Q: The target is an IS200/IS605 family transposase from the Bacteroidota/Chlorobiota group, with this sequence: MPQSLYKVYVHLVFSTKKRYPFIDDDIKEKLWAYLGGICKGLECNPIQVGGYNDHVHILCLLSKKITQMKLVEEVKKQSSKWIKTVDRRYANFYWQDGYGIFSVNPSQLEIVVKYIKNQEEHHKKKTFKKELLAFLNKYNVDYDERYLWD

The starting design is a 63-residue minibinder: DEDSFSFEIYDEDGEGEEDVERFNELLKKIQEIPASELTEEDFFLIFDFVEDALDIIEERKNR

Predicted starting complex, target first:
């Protein structure tokens, strides 16, 4: 039955301005909970929220009532305002002005949840250009290496 | 469609639009791969690429 085809899952990613590591151990869990609460209030059921000290990953159901742009706008605006009230050390907290978005099929939900839950461990390892290039070559994806890194 | 997926990078202030376009062109090519052909590790590399791309865009804005 095609009714399930109307569910839209999104995976959002964005970083603090200049990658400042504002998201320390004191605020991290509170920020994840707060971001989830914003999503819930927008009728965008949160499935997983996480990240690292300089960025966040949000997996949620996108409400049919709002656009992804509105969701990102509200999430960034409300969380930035809130975190500045928590402690003076966050007074200069800002999100970067860009974001990435992945439209997630139900079959990929577990993969995304696993990725988000392992952010601390994942970022202890350095991702090499070599691994990305090997992936692109494996699948015969045309690319210009000069544009990727320069 | 179970075999299709979508990645996009957005630039809210317009200052990084050239780099955003370059990265989205590559992401569009990656999206031509059926999702069923990608491994979990392949998806993690794509997610890592998006994180790195956002970082590169931010750094280039400050040049």
């Amino acid at each position: 039955m095609p009714q399930s085809l109307y569910k839209v899952y999104v995976h959002l990613v964005f970083s603090t301005k200049k990658r400042y590591p504002f998201i320390d151990d004191d605020i991290k869990e509170k920020l994840w909970a707060y971001l989830g609460g914003i999503c819930k209030g927008l009728e965008c059921n949160p499935i997983q929220v996480g990240g690292y000290n300089d960025h966040v990953h949000i997996l949620c159901l996108l409400s049919k009532k709002i656009t992804q742009m509105k969701l990102v706008e509200e999430v960034k605006k409300q969380s930035s305002k809130w975190i500045k009230t928590v402690d003076r050390r966050y007074a200069n907290f800002y999100w970067q002005d860009g974001y990435g978005i992945f439209s997630v099929n139900p079959s990929q939900l577990e993969i995304v949840v696993k990725y988000i839950k392992n952010q601390e461990e994942h970022h202890k390892k350095k991702t090499f250009k070599k691994e990305l290039l090997a992936f692109l070559n494996k699948y015969n994806v045309d690319y210009d290496e000069r544009y990727l890194w320069d | 469609d179970e075999d299709s997926f979508s990645f996009e990078i957005y630039d809210e202030d317009g200052e990084g639009e050239e780099d955003v376009e370059r990265f989205n062109e590559l992401l569009k090519k990656i999206q031509e791969i059926p999702a069923s052909e990608l491994t979990e590790e392949d998806f993690f590399l794509i997610f890592d690429f998006v994180e790195d791309a956002l970082d590169i865009i931010e750094e280039r804005k400050n040049r």

How does it sit?

A: Its strand pairs with the target's Tyr99, Ile101 and Ser103. Its first helix lies against target Phe135, Leu136, Tyr147 and Leu148, while its second runs past target Ile111, Tyr115 and several histidines. All structures and binding effects here are computed, not measured. Each mutant is compared with the template, the best binder so far.

Q: If we swap in Glu12 to Arg and Phe23 to Tyr, does the binder hold the target any differently?

A: Not really; predicted binding is as before, so the template stays. In the binder's loop, Arg12 gives up a salt bridge to target Lys76 but removes a negative charge near target Asp97, effects that may cancel. On the first helix, Tyr23 keeps its contact with target Leu148 and adds a hydrogen bond to that residue's backbone.

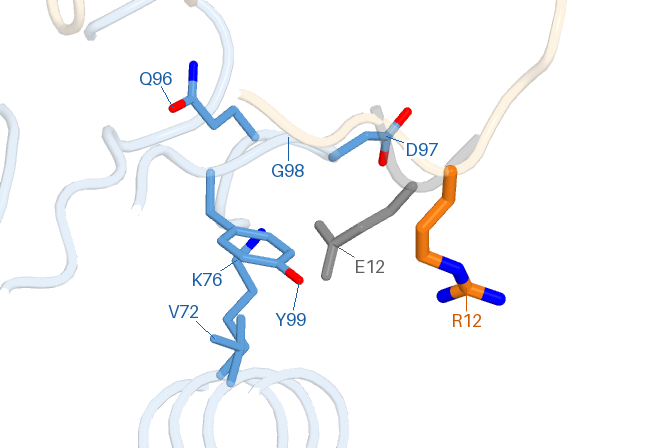
Glu12 to Arg near target Lys76, Asp97 and Tyr99, with the old side chain gray, the new one orange and target residues blue. Throughout, dashed lines are the polar contacts of just the one model drawn; the text counts only contacts that most of the models share.

Q: Does Ser6 to Thr impair binding?

A: No; modelled binding is left intact, and the template is unchanged. This strand position pairs with target Ser103 backbone to backbone, which threonine does equally well.

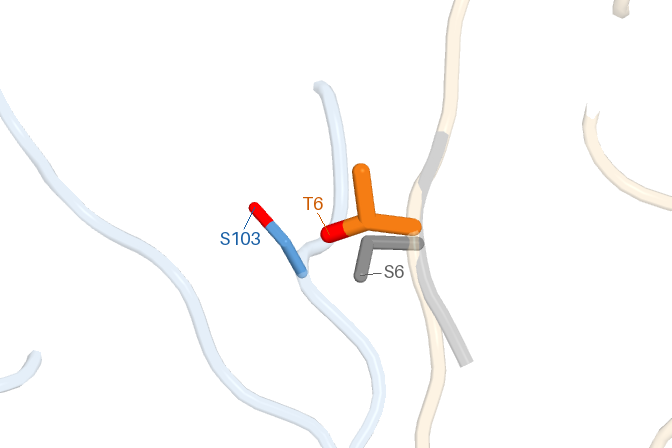
Ser6 to Thr beside target Ser103.

Q: After Glu40 to Gly and Asp55 to Gln, how well does it bind?

A: Far less well, by prediction, so both are dropped. On the binder's second helix, Glu40 forms a salt bridge with target Lys114, and Asp55 another with target Arg19. The mutant cannot be placed reliably, so its contacts are unknown. Losing both charges could explain the fall, and glycine may also loosen the helix, but neither mutation can be singled out.

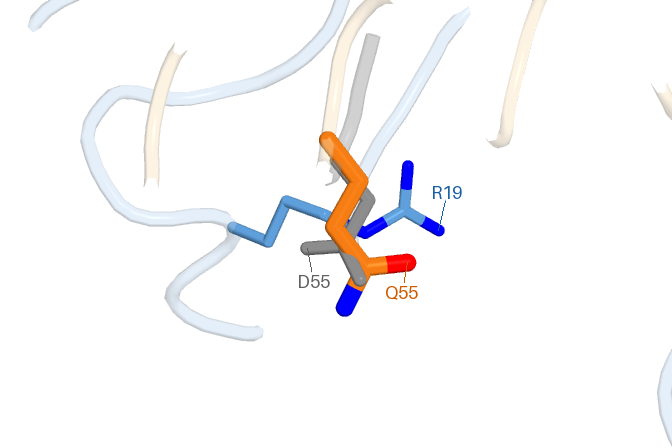
Asp55 to Gln beside target Arg19.

Q: Does Phe7 to Val make it bind better?

A: Yes, predicted binding goes up, and this becomes the template. Both side chains rest on target Phe102, but valine is smaller and well suited to a strand, which may let the binder settle more closely. Elsewhere, binder Leu45 reaches target Phe128, binder Phe23 shifts from target Leu148 to Tyr147, and the backbone of binder Asp19 hydrogen-bonds to that tyrosine.

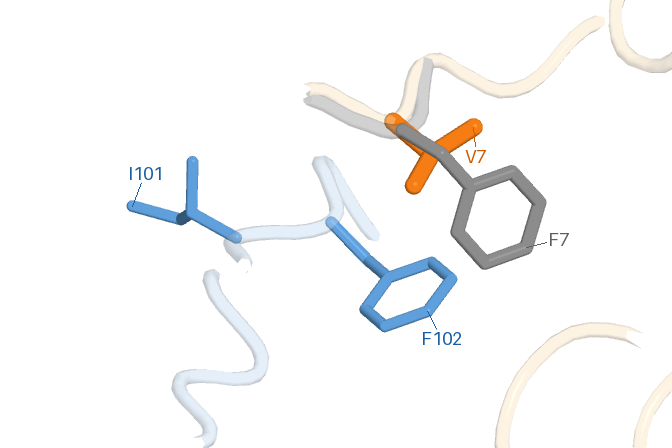
Phe7 to Val beside target Ile101 and Phe102.

Q: What happens if we go with Phe44 to Tyr?

A: Computed binding is roughly unchanged, so Phe44 stays. On the second helix, the ring still lies against target Ile111 and Tyr115, though no longer Lys114, and the hydroxyl finds no target partner. The contacts just gained with target Tyr147 and Phe128 vanish without evident cost, so they probably do not explain the valine's benefit.

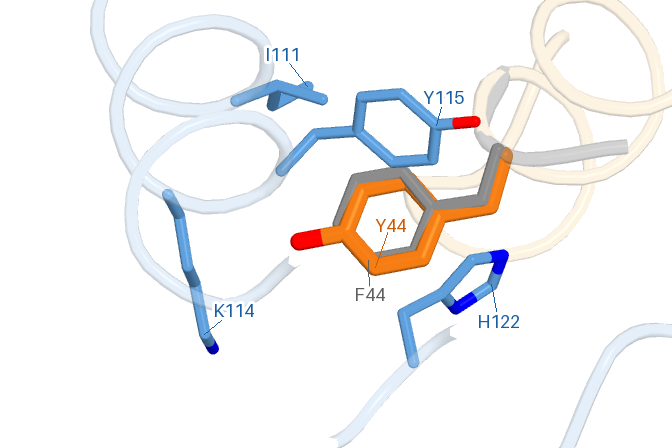
Phe44 to Tyr among target Ile111, Lys114, Tyr115 and His122.

Q: With Ile9 to Val and Tyr10 to Phe, does its hold change?

A: Not appreciably in the prediction, and neither is kept. Strand position 9 only grazes the target either way. Binder Phe10 loses the tyrosine's hydrogen bond and packing with target Gln68, but still pairs with target Tyr99 and covers it and Ile101. The hydroxyl looks dispensable.

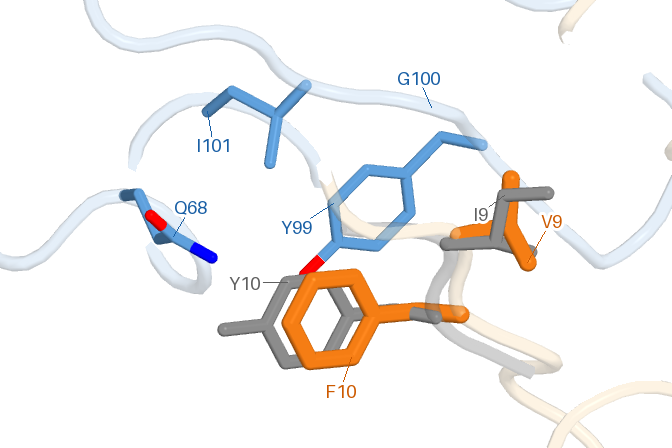
Tyr10 to Phe and Ile9 to Val near target Gln68, Tyr99, Gly100 and Ile101.

Q: Do Glu58 to Asn and Arg63 to Tyr impair binding?

A: No; binding is expected to hold steady, and the template stands. Late in the second helix, Asn58 keeps touching target Gln96 and adds a hydrogen bond to it. At the binder's tip, Arg63 merely brushes target Asp150 and tyrosine makes no lasting contact, so little seems at stake there.

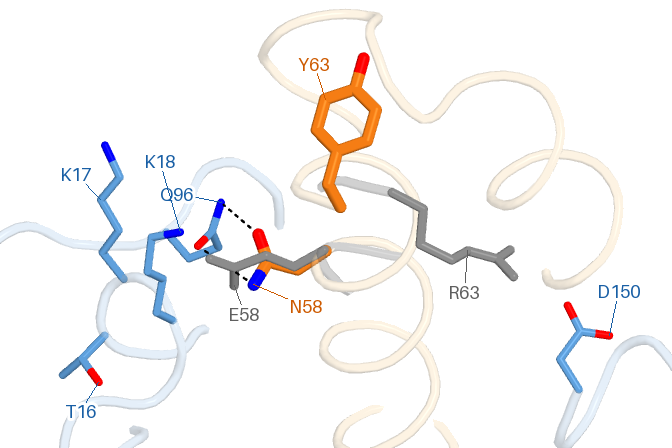
Glu58 to Asn and Arg63 to Tyr near target Lys17, Gln96 and Asp150.

Q: How well does it bind after Phe47 to Glu and Leu54 to Pro?

A: Less well than before, the prediction says, so both are discarded. Binder Phe47 nestles among target His11, Phe102, Val112 and Tyr115; glutamate loses His11 and Val112 and brings charge into a largely nonpolar site. Binder Pro54 loses the leucine's contact with target Val13, and proline tends to disrupt helices. Either mutation, or both, could be responsible.

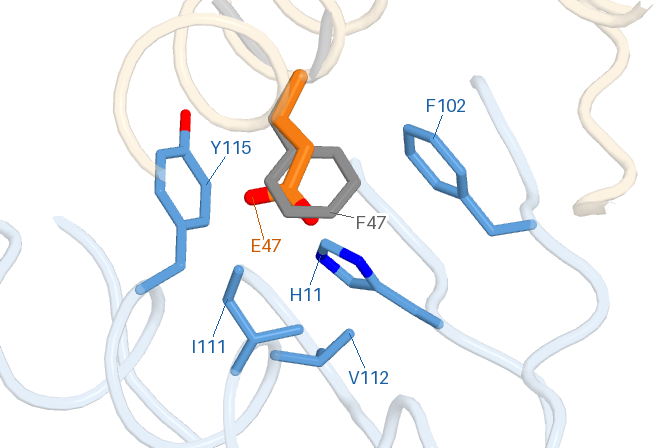
Phe47 to Glu among target His11, Phe102, Val112 and Tyr115.

Q: Do Asp19 to Asn and Glu58 to Ile make it bind better?

A: No, modelled binding stays about the same, as does the template. On the first helix, Asn19 loses the backbone hydrogen bond to target Tyr147. Binder Ile58 rests against target Gln96 much as glutamate does, suggesting that this position needs neither charge nor polarity.

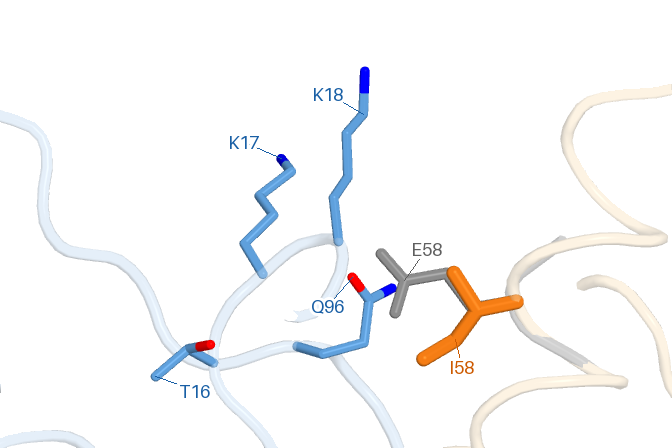
Glu58 to Ile near target Lys17, Lys18 and Gln96.

Q: What if we go with Leu26 to Lys and Glu37 to Phe?

A: Predicted binding hardly moves, and neither carries forward. In this template, Leu26 on the first helix only skims the target, while lysine lies against target Leu148, plausibly using its hydrocarbon stem. Binder loop position 37 hydrogen-bonds to target Tyr139 through its backbone, so the bond survives a very different side chain.

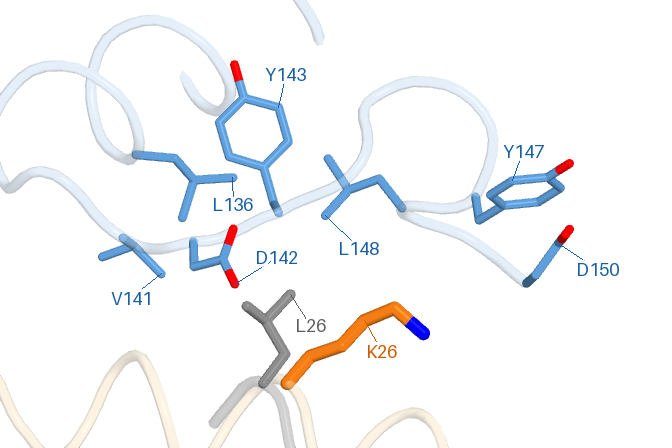
Leu26 to Lys near target Leu136, Tyr143 and Leu148.

Q: If we swap in Glu8 to Gln, does it hold on any differently?

A: Not really; the computed hold is as before, and Glu8 stays. Either residue pairs with target Ile101 through the strand's backbone, so the charge appears to matter little.

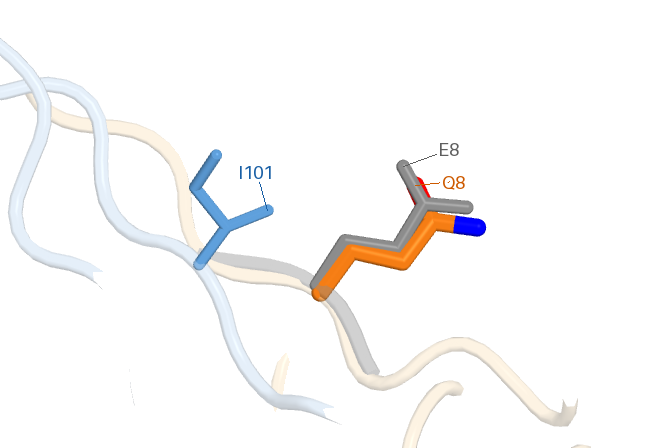
Glu8 to Gln beside target Ile101.

Q: Do Tyr10 to Leu and Glu12 to His impair binding?

A: No; predicted binding is intact, though with no gain to keep. Binder Leu10 retains pairing and packing with target Tyr99 but loses Gln68 and Ile101. Binder His12 leaves target Lys76 and Asp97 for Met69. Again, less charge repulsion may offset the lost salt bridge, and position 10 apparently can do without a ring.

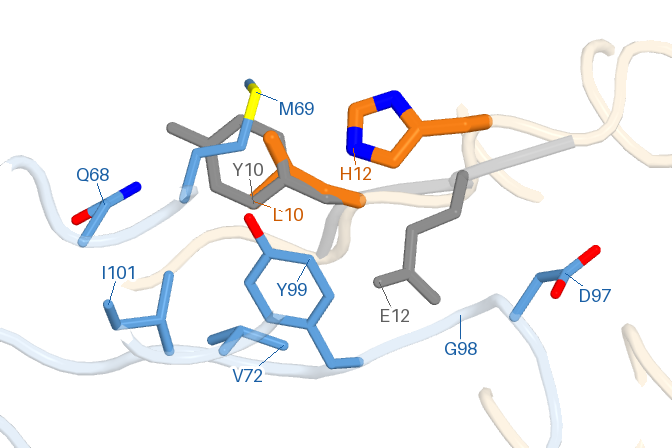
Tyr10 to Leu and Glu12 to His near target Gln68, Met69, Asp97, Tyr99 and Ile101.

Q: After Glu12 to Lys and Leu26 to Met, how well does it bind?

A: Probably about as well as before, going by the prediction, so the template remains. Binder Lys12 trades the salt bridge with target Lys76 for contact with target Asp97. The flexible binder Met26 reaches target Leu136, Tyr143 and Leu148 more fully than leucine, yet the pair brings no net benefit.

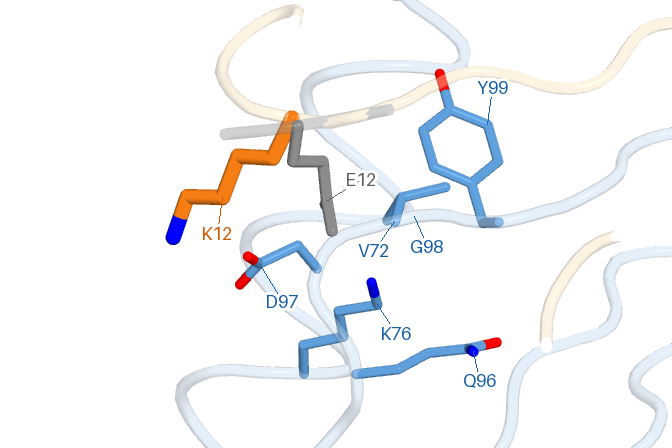
Glu12 to Lys near target Lys76, Asp97 and Tyr99.

Q: Do Phe5 to Trp and Glu51 to Leu make it bind better?

A: Yes, modelled binding goes up, and this is the new template. Just before the binder's strand, Phe5 only grazes target Ser103 and Gln108, whereas the larger tryptophan packs against target Phe102. On the second helix, Glu51 hydrogen-bonds to target His55, His57, Tyr115 and His123; leucine gives up those bonds and lies against target Val13 and His55. Burying a charge is costly, so nonpolar packing may be the better bargain, but the credit cannot be divided between the mutations.

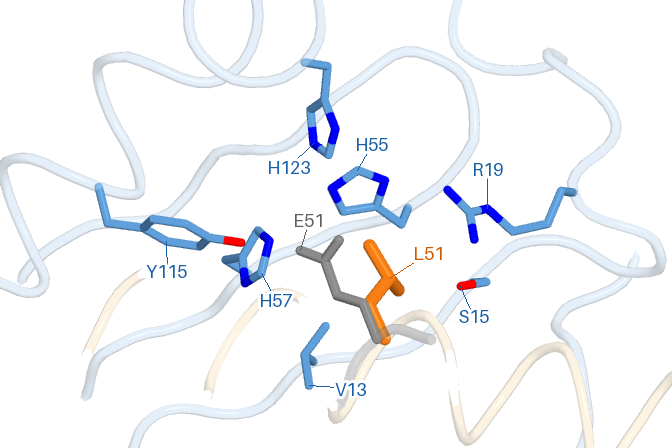
Glu51 to Leu among target Val13, His55, His57, Tyr115 and His123.

Q: What happens with Asp3 to Glu and Glu8 to Gln?

A: Nothing much; expected binding is roughly unchanged, and neither is adopted. Near the binder's start, either acid at position 3 just brushes target Asn105. Binder Gln8 again preserves the backbone pairing with target Ile101.

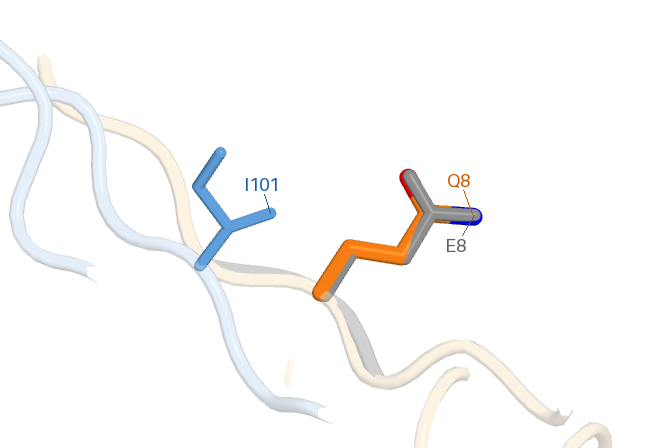
Glu8 to Gln next to target Ile101.

Q: If we swap in Asp42 to Val and Leu54 to Asn, does its hold change?

A: Yes, it is predicted to weaken, so the template stays. On the second helix, Val42 still touches target Phe135 but loses the aspartate's salt bridge to target Lys138 and hydrogen bond to Tyr139. Polar binder Asn54 keeps target Tyr99 but loses Val13 and Gly98. Both replacements for Leu54 lose Val13, hinting that this contact matters, though each comes with another mutation.

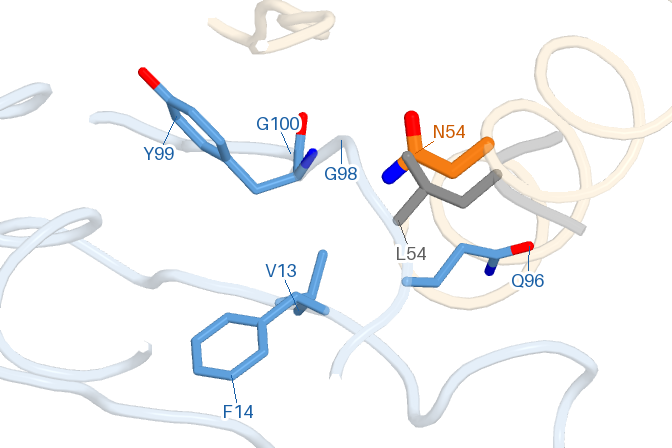
Leu54 to Asn near target Val13, Gly98 and Tyr99.

Q: Which design comes out best overall?

A: The one carrying Phe5 to Trp, Phe7 to Val and Glu51 to Leu. It is predicted to bind far better than the start, with a confidently modelled interface.

Its sequence is: DEDSWSVEIYDEDGEGEEDVERFNELLKKIQEIPASELTEEDFFLIFDFVLDALDIIEERKNR

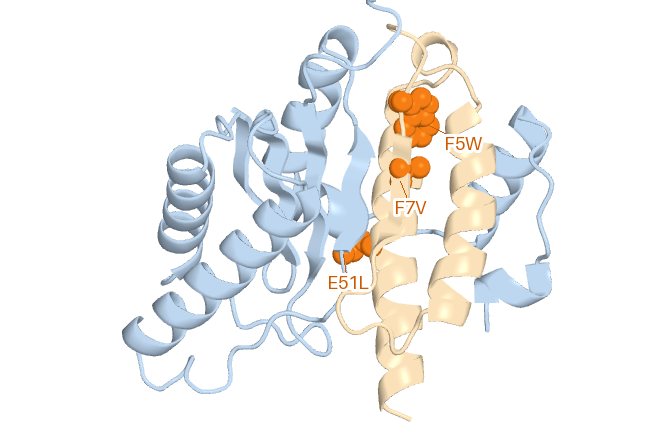
The final complex, with the target pale blue, the binder pale orange and side chains that differ from the start as orange spheres.

Q: What does this target want from a binder?

A: The predictions favor a strand paired through binder positions 6, 8 and 10, with a compact valine at 7 against target Phe102. They favor tryptophan at 5 together with leucine at 51, which meet target Phe102 and Val13 respectively.

Along the second helix, they favor keeping nonpolar Phe47 and Leu54, plus the acids at 40, 42 and 55 that face target Lys114, Lys138 and Arg19, although the evidence for each comes from paired mutations. Either phenylalanine or tyrosine serves at binder position 44, and positions 12, 26 and 58 accept varied chemistry without a predicted gain.

The changes to avoid are those found in the mutants predicted to bind less well: removing those acids, putting charge at 47 or a polar residue at 54, and introducing glycine or proline into that helix.